# Reshaping a minibinder against a clostridial DUF3788 protein

The starting design is a 74-residue helical minibinder with no confident placement on its target, a DUF3788 domain-containing protein from Clostridia. All structures and binding outcomes here come from computation, not measurement.

Target: MTELERVSHETMVFMRGKYRLDEMGDGKDELKFRQGKKTLLTVYTREDRFDFMIIFGKAEREAFETRREEFSPWVREVYDGSKTYHDGKWMMFGVDSVKRLEEIKPLILMKKRPNRKPPLEEKDFADGQRFAIHTDSYTADEITQAIL

Starting design: MKLTESQKAMIIIKALDKLIKKLEKEGKKVDYDEGLFEQIYSDGVPLAFDFMKKLGKEGKELYEKIKKLLEEVQ

Predicted complex (target, then binder):
């Protein structure tokens, strides 16, 4: 398993295991993890990395500043260099390793507390789960049925 | 050279951000749903065009400018 394949697998395990969410993909290089009309995480597949986009609204930016020291230097650097538009602060993280993935998981947890009960464990997922290629969305119920 | 959909969306988002800031400095209130720009980035250019048309004269002018620009780079 390549490093990028490990990143993809561990992201799917993390997101599907902790959150009841919908997935929407373009069948090519974009996958969104959504809760209702809000996007929790968007992943863009690149040639040599994944770009993870996380957007922090005002409340999330305030929470980040309160807890800034809990995040890695790299996460803080990306956060501080990211522009704030009217809909929030747009952070784009270049993820090419599991180490980088682990550094951004706390941001995802800050944006939304896990809401899958009980959480799914890694053993509940097929080996080599990857960012799905599909042209339509999948609801949280459909994903749950496919996993179980 | 063709622009990706993300590149097109970013051009539009930057232009909208600038226009909205200008309108707010003029004392106008711009009403839109939280997450609109993220949705434009994700769901594409047509949503942005609909919103621009609702911003009055300056929004319609921006729409026509952006539409022409994007057609020229295709």
């Amino acid at each position: 398993m390549t490093e990028l394949e490990r990143v993809s697998h561990e992201t799917m395990v993390f997101m599907r295991g902790k959150y009841r969410l919908d997935e929407m993909g373009d069948g090519k290089d974009e996958l969104k993890f959504r809760q209702g009309k809000k996007t929790l995480l968007t992943v863009y597949t690149r040639e040599d990395r994944f770009d993870f986009m996380i957007i922090f609204g005002k409340a999330e930016r305030e929470a980040f500043e309160t807890r800034r020291e809990e995040f890695s230097p790299w996460v803080r650097e990306v956060y501080d260099g990211s522009k704030t538009y009217h809909d929030g602060k747009w952070m784009m993280f270049g993820v090419d390793s599991v180490k980088r993935l682990e550094e951004i998981k706390p941001l995802i947890l800050m944006k939304k507390r896990p809401n899958r009960k009980p959480p799914l464990e890694e053993k509940d997922f097929a080996d080599g789960q990857r960012f799905a290629i599909h042209t339509d969305s999948y609801t949280a119920d459909e994903i749950t049925q496919a996993i179980l | 050279m063709k622009l990706t959909e993300s590149q097109k969306a970013m051009i539009i988002i930057k232009a909208l951000d600038k226009l909205i800031k200008k309108l707010e400095k003029e004392g106008k209130k711009v009403d839109y749903d939280e997450g609109l720009f993220e949705q434009i980035y994700s769901d594409g250019v047509p949503l942005a065009f609909d919103f621009m048309k609702k911003l009055g004269k300056e929004g319609k002018e921006l729409y026509e400018k952006i539409k022409k620009l994007l057609e020229e780079v295709q």

Each variant is built on, and compared with, the best design so far, called the template. Substitutions are always in the binder, and target residues are marked as such.

## 1. Y32->K + L36->I

Y32 lies in a loop and L36 in helix 2, neither with an assignable contact. The variant is a better predicted binder and becomes the template. The binder's K32 packs on target H86, while I36 grazes target H86 and D87. Either substitution could be what settles the pose.

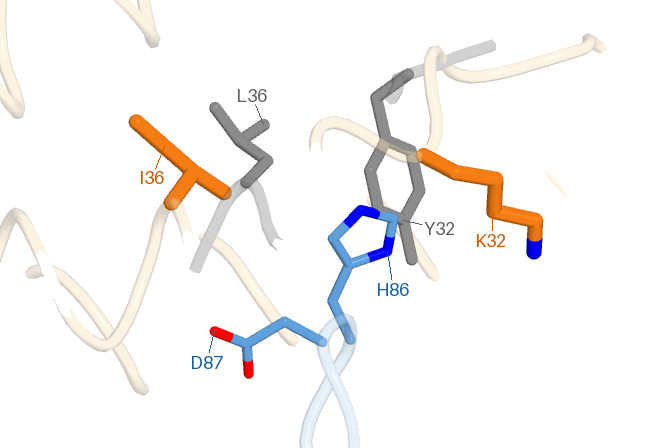
Y32->K + L36->I beside target H86 and D87, with old side chains gray, new ones orange and target residues blue. The close-ups each come from a single predicted structure, whose polar contacts are dashed; the description keeps to bonds found in a majority of the models.

## 2. I13->Y + E38->Y

I13, in helix 1, packs on target Y85 and W90. E38, in helix 2, lies against target T39, M53 and I55 and hydrogen-bonds to target T42 and D87. Predicted binding is much weaker, with no reliable pose. Two bulky rings may overcrowd these closely fitted positions.

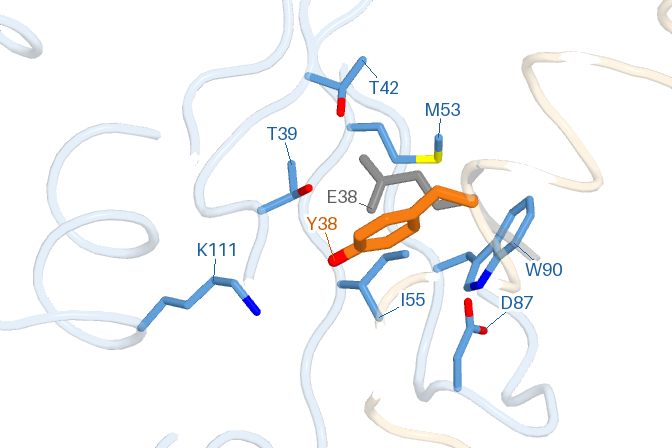
Overlay of E38->Y near target T39, T42, M53 and I55.

## 3. G35->K + F37->R

Loop residue G35 brushes target D87, and F37 in helix 2 packs on target Y85, H86, D87 and W90. Predicted affinity is far lower, and the placement becomes uncertain. Arginine may suit this aromatic patch poorly, or the loop may need glycine.

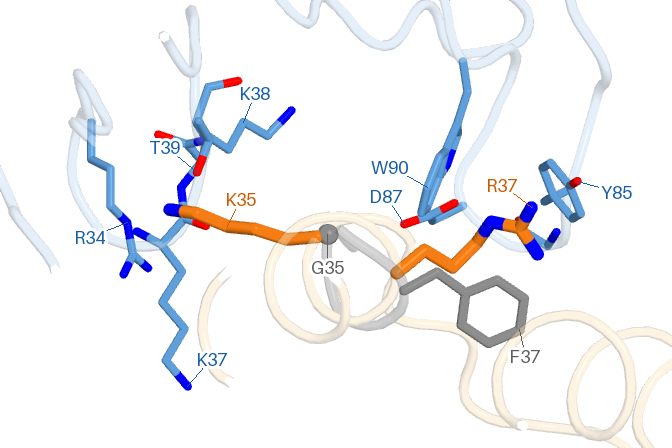
Overlay of G35->K + F37->R near target Y85, H86, D87 and W90.

## 4. D17->L + I20->S

In helix 1, D17 rests on target Y85 and hydrogen-bonds to the backbone of target H86, a residue that I20 packs against. The variant is a much poorer predicted binder and finds no dependable pose. Leucine cannot accept that hydrogen bond and serine offers little packing, so both probably loosen the grip.

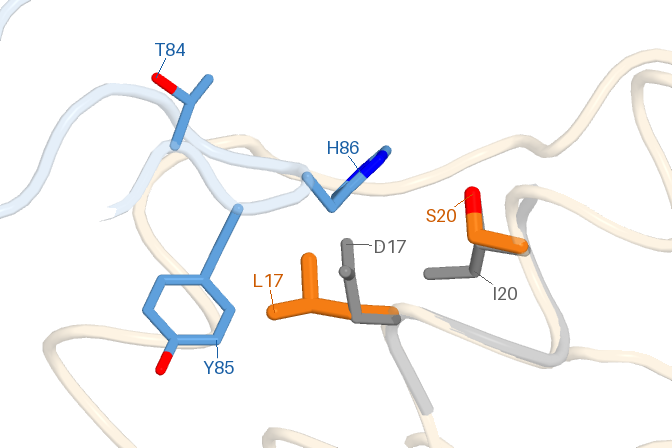
Overlay of D17->L + I20->S beside target T84, Y85 and H86.

## 5. F37->M + Y41->F

F37 covers target Y85 through D87 and W90, while Y41, a turn further along helix 2, packs on target Y44 and W90. This variant is predicted to bind far more tightly and takes over as template.

M37 retains target H86 and D87, including a backbone hydrogen bond to the latter. F41 now packs on target K32, M53, I55 and W90, and its backbone bonds to target K32. The binder's S6 gains hydrogen bonds to target E30 and K32, though its E34 loses a salt bridge. A ring without a hydroxyl plausibly settles better on this greasy patch, with flexible methionine making room, but neither substitution is tested alone.

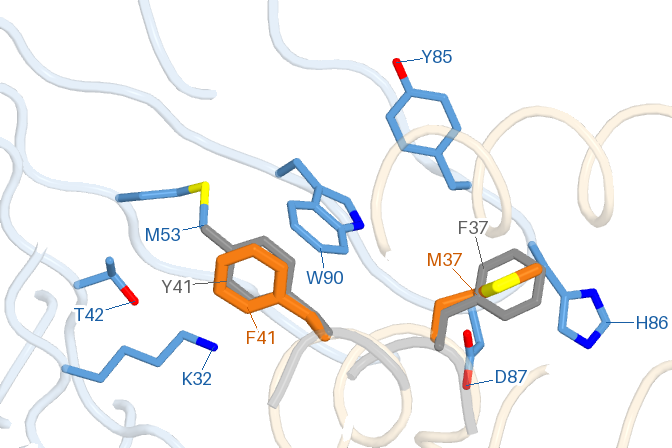
Overlay of F37->M + Y41->F among target K32, M53, H86, D87 and W90.

## 6. D17->L + F41->S

D17 holds the backbone of target H86, and F41 sits on target M53, I55 and W90. The variant is greatly inferior by the score and cannot be placed with confidence. Removing a polar anchor and a hydrophobic one together leaves their separate costs unknown.

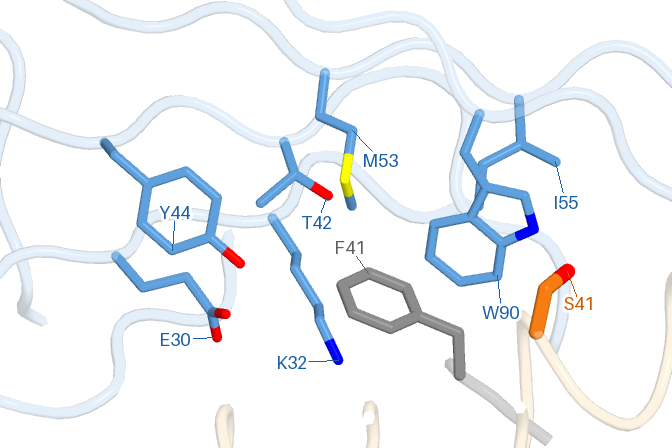
Overlay of F41->S near target K32, M53, I55 and W90.

## 7. D43->V + P46->D

D43, in helix 2, forms a salt bridge with target R34 and packs on target K37. P46, in helix 3, has no lasting target contact. Predicted affinity is higher, and both substitutions carry forward.

V43 gives up the salt bridge but stays on target K37, and D46 remains clear of the target. The binder's M10 gains target Y85, while its E38 gains target K38 and the backbone of target T39. Valine may suit the lysine's aliphatic stem, or the change at 46 may adjust how the helices sit.

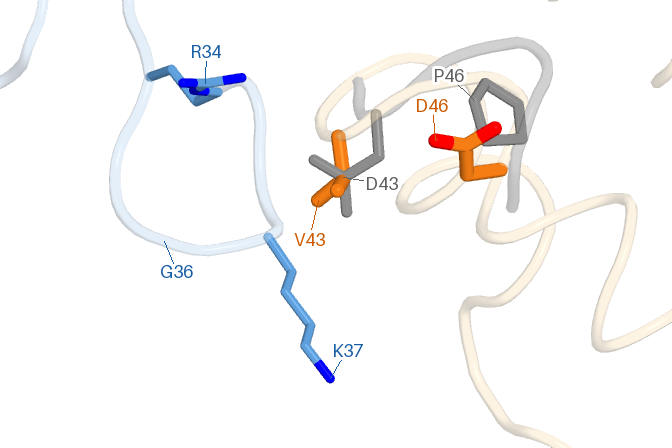
D43->V + P46->D, with target R34, G36 and K37.

## 8. D17->E + E38->K

D17 bonds to the backbone of target H86. E38 packs on target K38 and I55 and pairs with target K111, although target E60 is also close. The variant is predicted to bind much more weakly, and its pose is unresolved. The charge reversal likely turns a salt bridge into repulsion, and glutamate may be too long at 17.

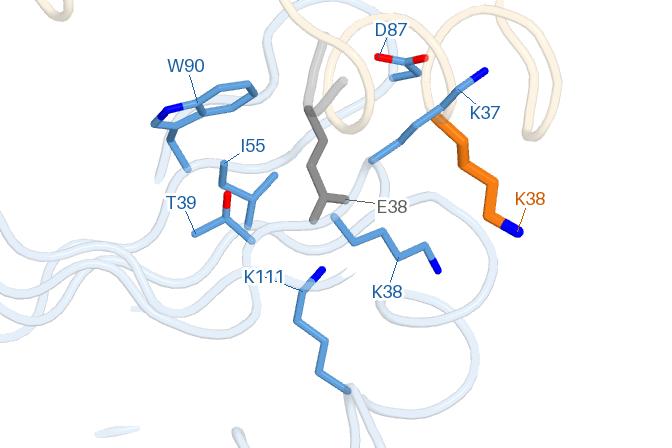
Overlay of E38->K near target K38, T39, I55 and K111.

## 9. F41->S + S42->I

F41 occupies the hydrophobic patch, and neighboring S42 hydrogen-bonds to target R34, K37 and T39. Predicted binding is far weaker, without a trustworthy pose. The pair seems to invert what the surface offers, putting a hydroxyl on nonpolar residues and a branched hydrocarbon among polar groups.

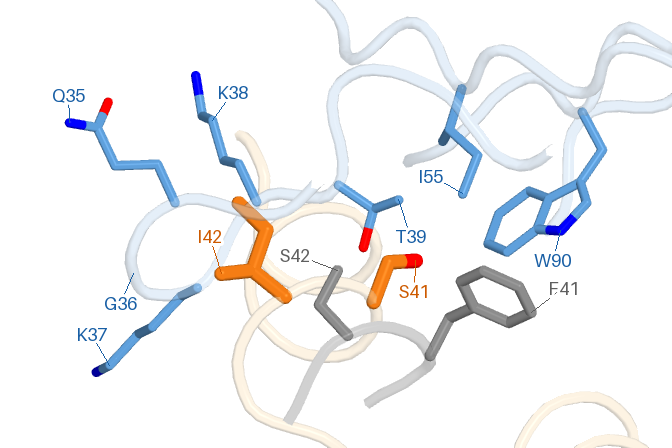
Overlay of F41->S + S42->I near target K37, K38, T39, I55 and W90.

## 10. E24->K + S42->A

E24, in helix 1, only skims target H86, whereas S42 bonds to both the side chain and backbone of target T39. Predicted affinity is much lower, and no clear placement emerges. The missing serine hydroxyl is the likelier cause, though the charge reversal may contribute.

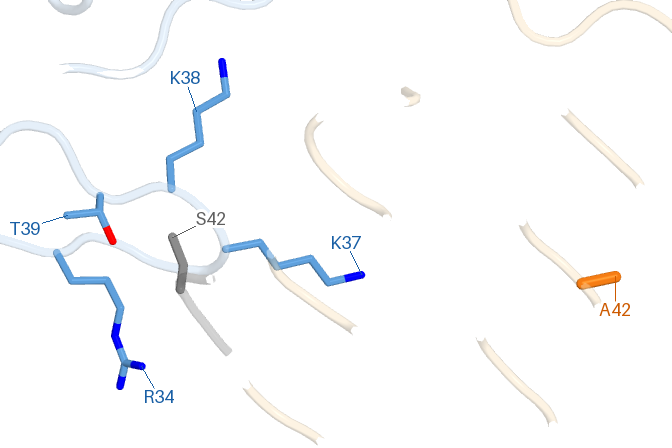
Overlay of S42->A beside target R34, K37, K38 and T39.

## 11. G35->Y

The backbone of G35 hydrogen-bonds to target D87. This single substitution gives a far poorer predicted binder with no settled pose. Lysine here also accompanied a large loss, so the approach to helix 2 probably needs glycine's small size or backbone freedom.

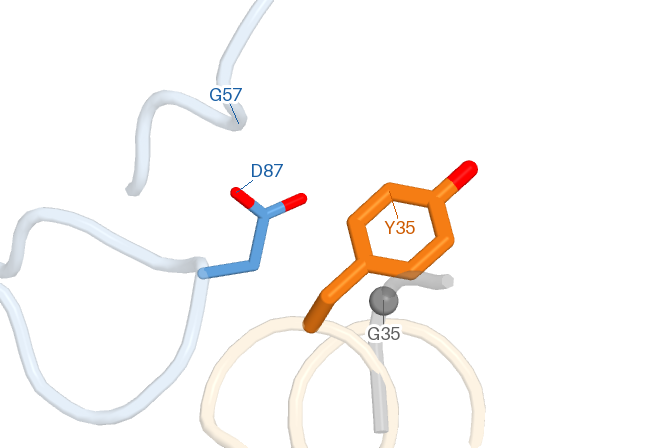
G35->Y beside target G57 and D87.

## 12. Q39->W

Q39, in helix 2, packs on target K37. The variant is heavily inferior by the score. W39 keeps that contact, but the binder's M37 loses target D87 and its M10 loses target Y85. The large indole may nudge the binder off these more distant contacts.

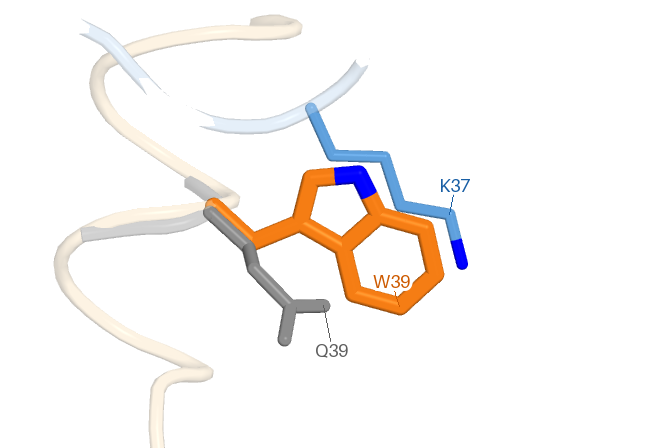
Q39->W beside target K37.

## 13. S6->R + K14->D

In helix 1, S6 hydrogen-bonds to target E30 and K32, and K14 packs on target Y85. Predicted binding is much weaker, and the pose shifts.

R6 forms salt bridges with target D26, D29 and E30 but comes near target R46, while D14 pairs with target K83. Meanwhile, the binder's M10 leaves target Y85 and W90, and its G35 releases target D87. The new charge pairs apparently cannot repay the lost central contacts.

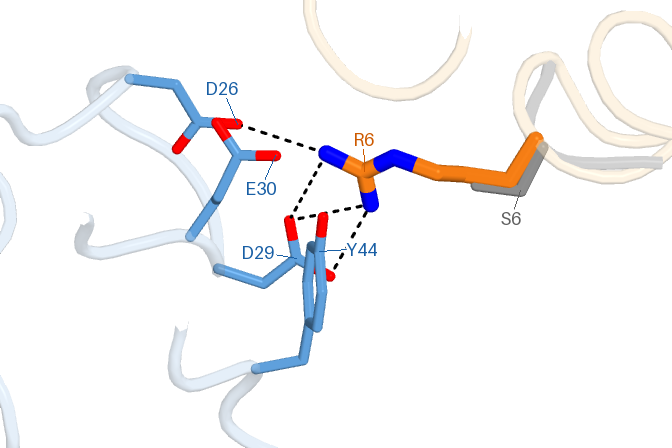
Overlay of S6->R near target D26, D29, E30 and Y44.

## 14. M10->N + M37->F

M10, in helix 1, spans target Y85 and W90, and M37 packs on target H86 and D87. The variant is predicted to bind far more weakly. N10 scarcely reaches target W90. F37 contacts target Y85 and H86, but the binder's F41 loses target I55. Asparagine is probably too short and polar, and the restored ring may displace helix 2.

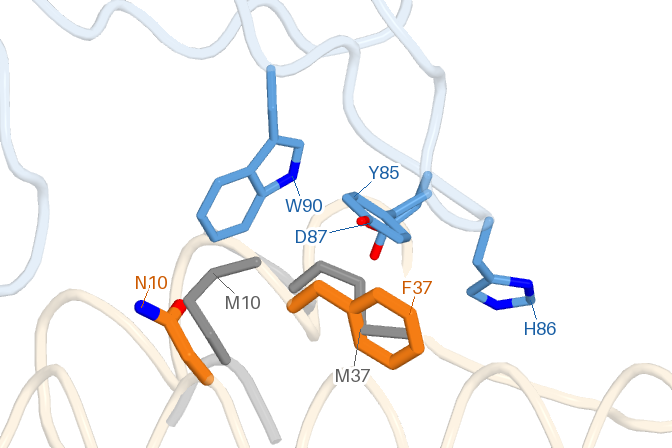
M10->N + M37->F among target Y85, H86, D87 and W90.

## 15. E26->K

E26, in helix 1, makes no persistent contact with the target. The variant is superior by the score and becomes the template. K26 also stays away from the target, yet the binder's V30, D31 and K32 now engage target H86. The effect seems indirect, and the contacts do not reveal its cause.

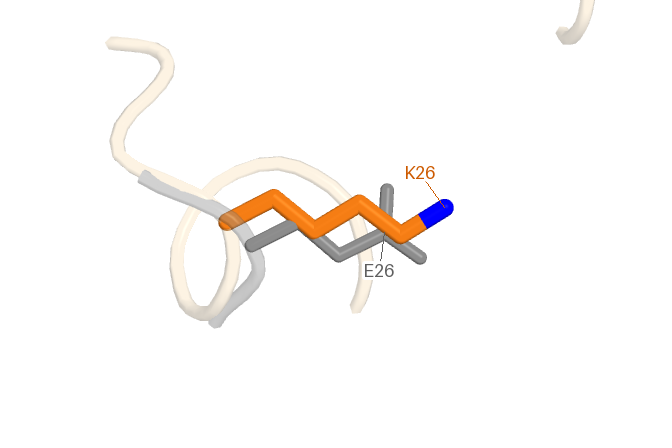
E26->K, with no target residue near enough to draw.

## 16. M10->F + E24->D

M10 packs on target Y85 and W90, while E24 lightly touches target H86. Predicted affinity is far lower. F10 keeps only target W90, and D24 has no stable contact. The binder's M37 also loses target W90, and its E38 loses target K38 and T39. Taken with the asparagine variant, this suggests that position 10 needs both length and flexibility, though neither test isolates it.

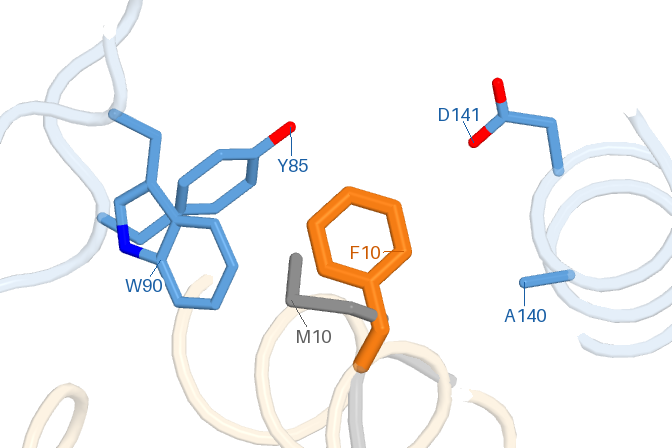
Overlay of M10->F with target Y85, W90, A140 and D141.

## 17. V30->N

Loop residue V30 packs on target H86. The variant is a much poorer predicted binder, and its position on the target is uncertain. A polar amide presumably cannot replace valine's packing against the histidine, or its support of the loop.

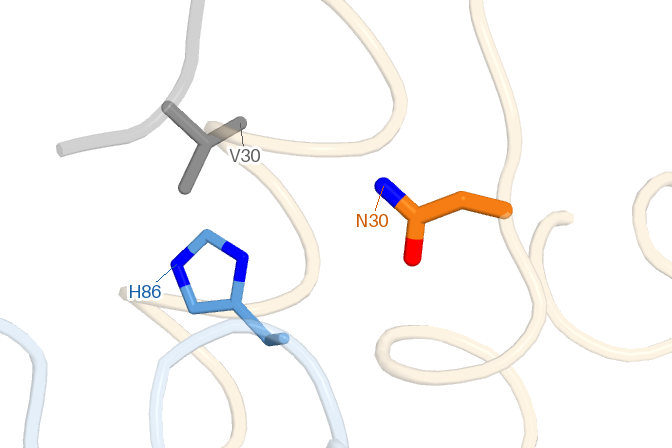
Overlay of V30->N beside target H86.

## The best design and what the target wants

The best design is variant 15, which carries E26->K + Y32->K + L36->I + F37->M + Y41->F + D43->V + P46->D. It is predicted to bind far more tightly than the start, with a confidently modelled interface.

Final design: MKLTESQKAMIIIKALDKLIKKLEKKGKKVDKDEGIMEQIFSVGVDLAFDFMKKLGKEGKELYEKIKKLLEEVQ

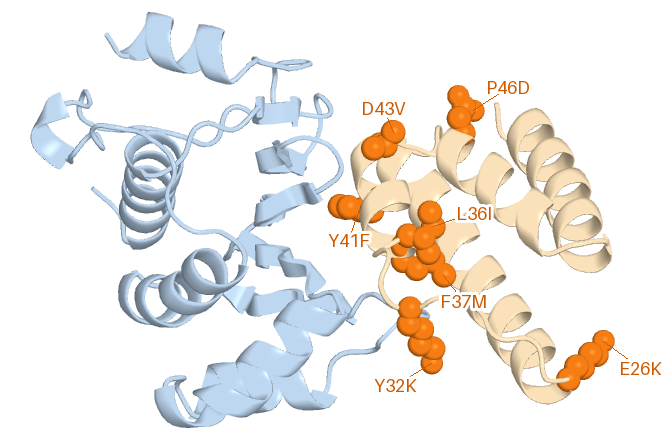
The final complex, with the target pale blue, the binder pale orange and side chains that differ from the start as orange spheres.

The predictions favor a well-fitted hydrophobic center. The binder's M10, I13 and M37 cover target Y85 and W90, and its F41 lies on target M53, I55 and W90. Flexible methionines at 10 and 37 and a nonpolar ring at 41 appear to suit these surfaces best. Target H86 takes packing from the binder's I20, V30 and K32.

Around that center, the predictions favor precisely placed polar groups on the binder: S6 for target E30 and K32, D17 for the backbone of target H86, acidic E38 for target K111, and S42 for target T39. Most of this evidence comes from paired substitutions, so individual roles remain inferences.

The clearest things to avoid, each tested alone, are bulk in place of G35, whose backbone bonds to target D87, tryptophan at 39, and polar asparagine at 30. Extra salt bridges are not favored when they come at the expense of the central packing.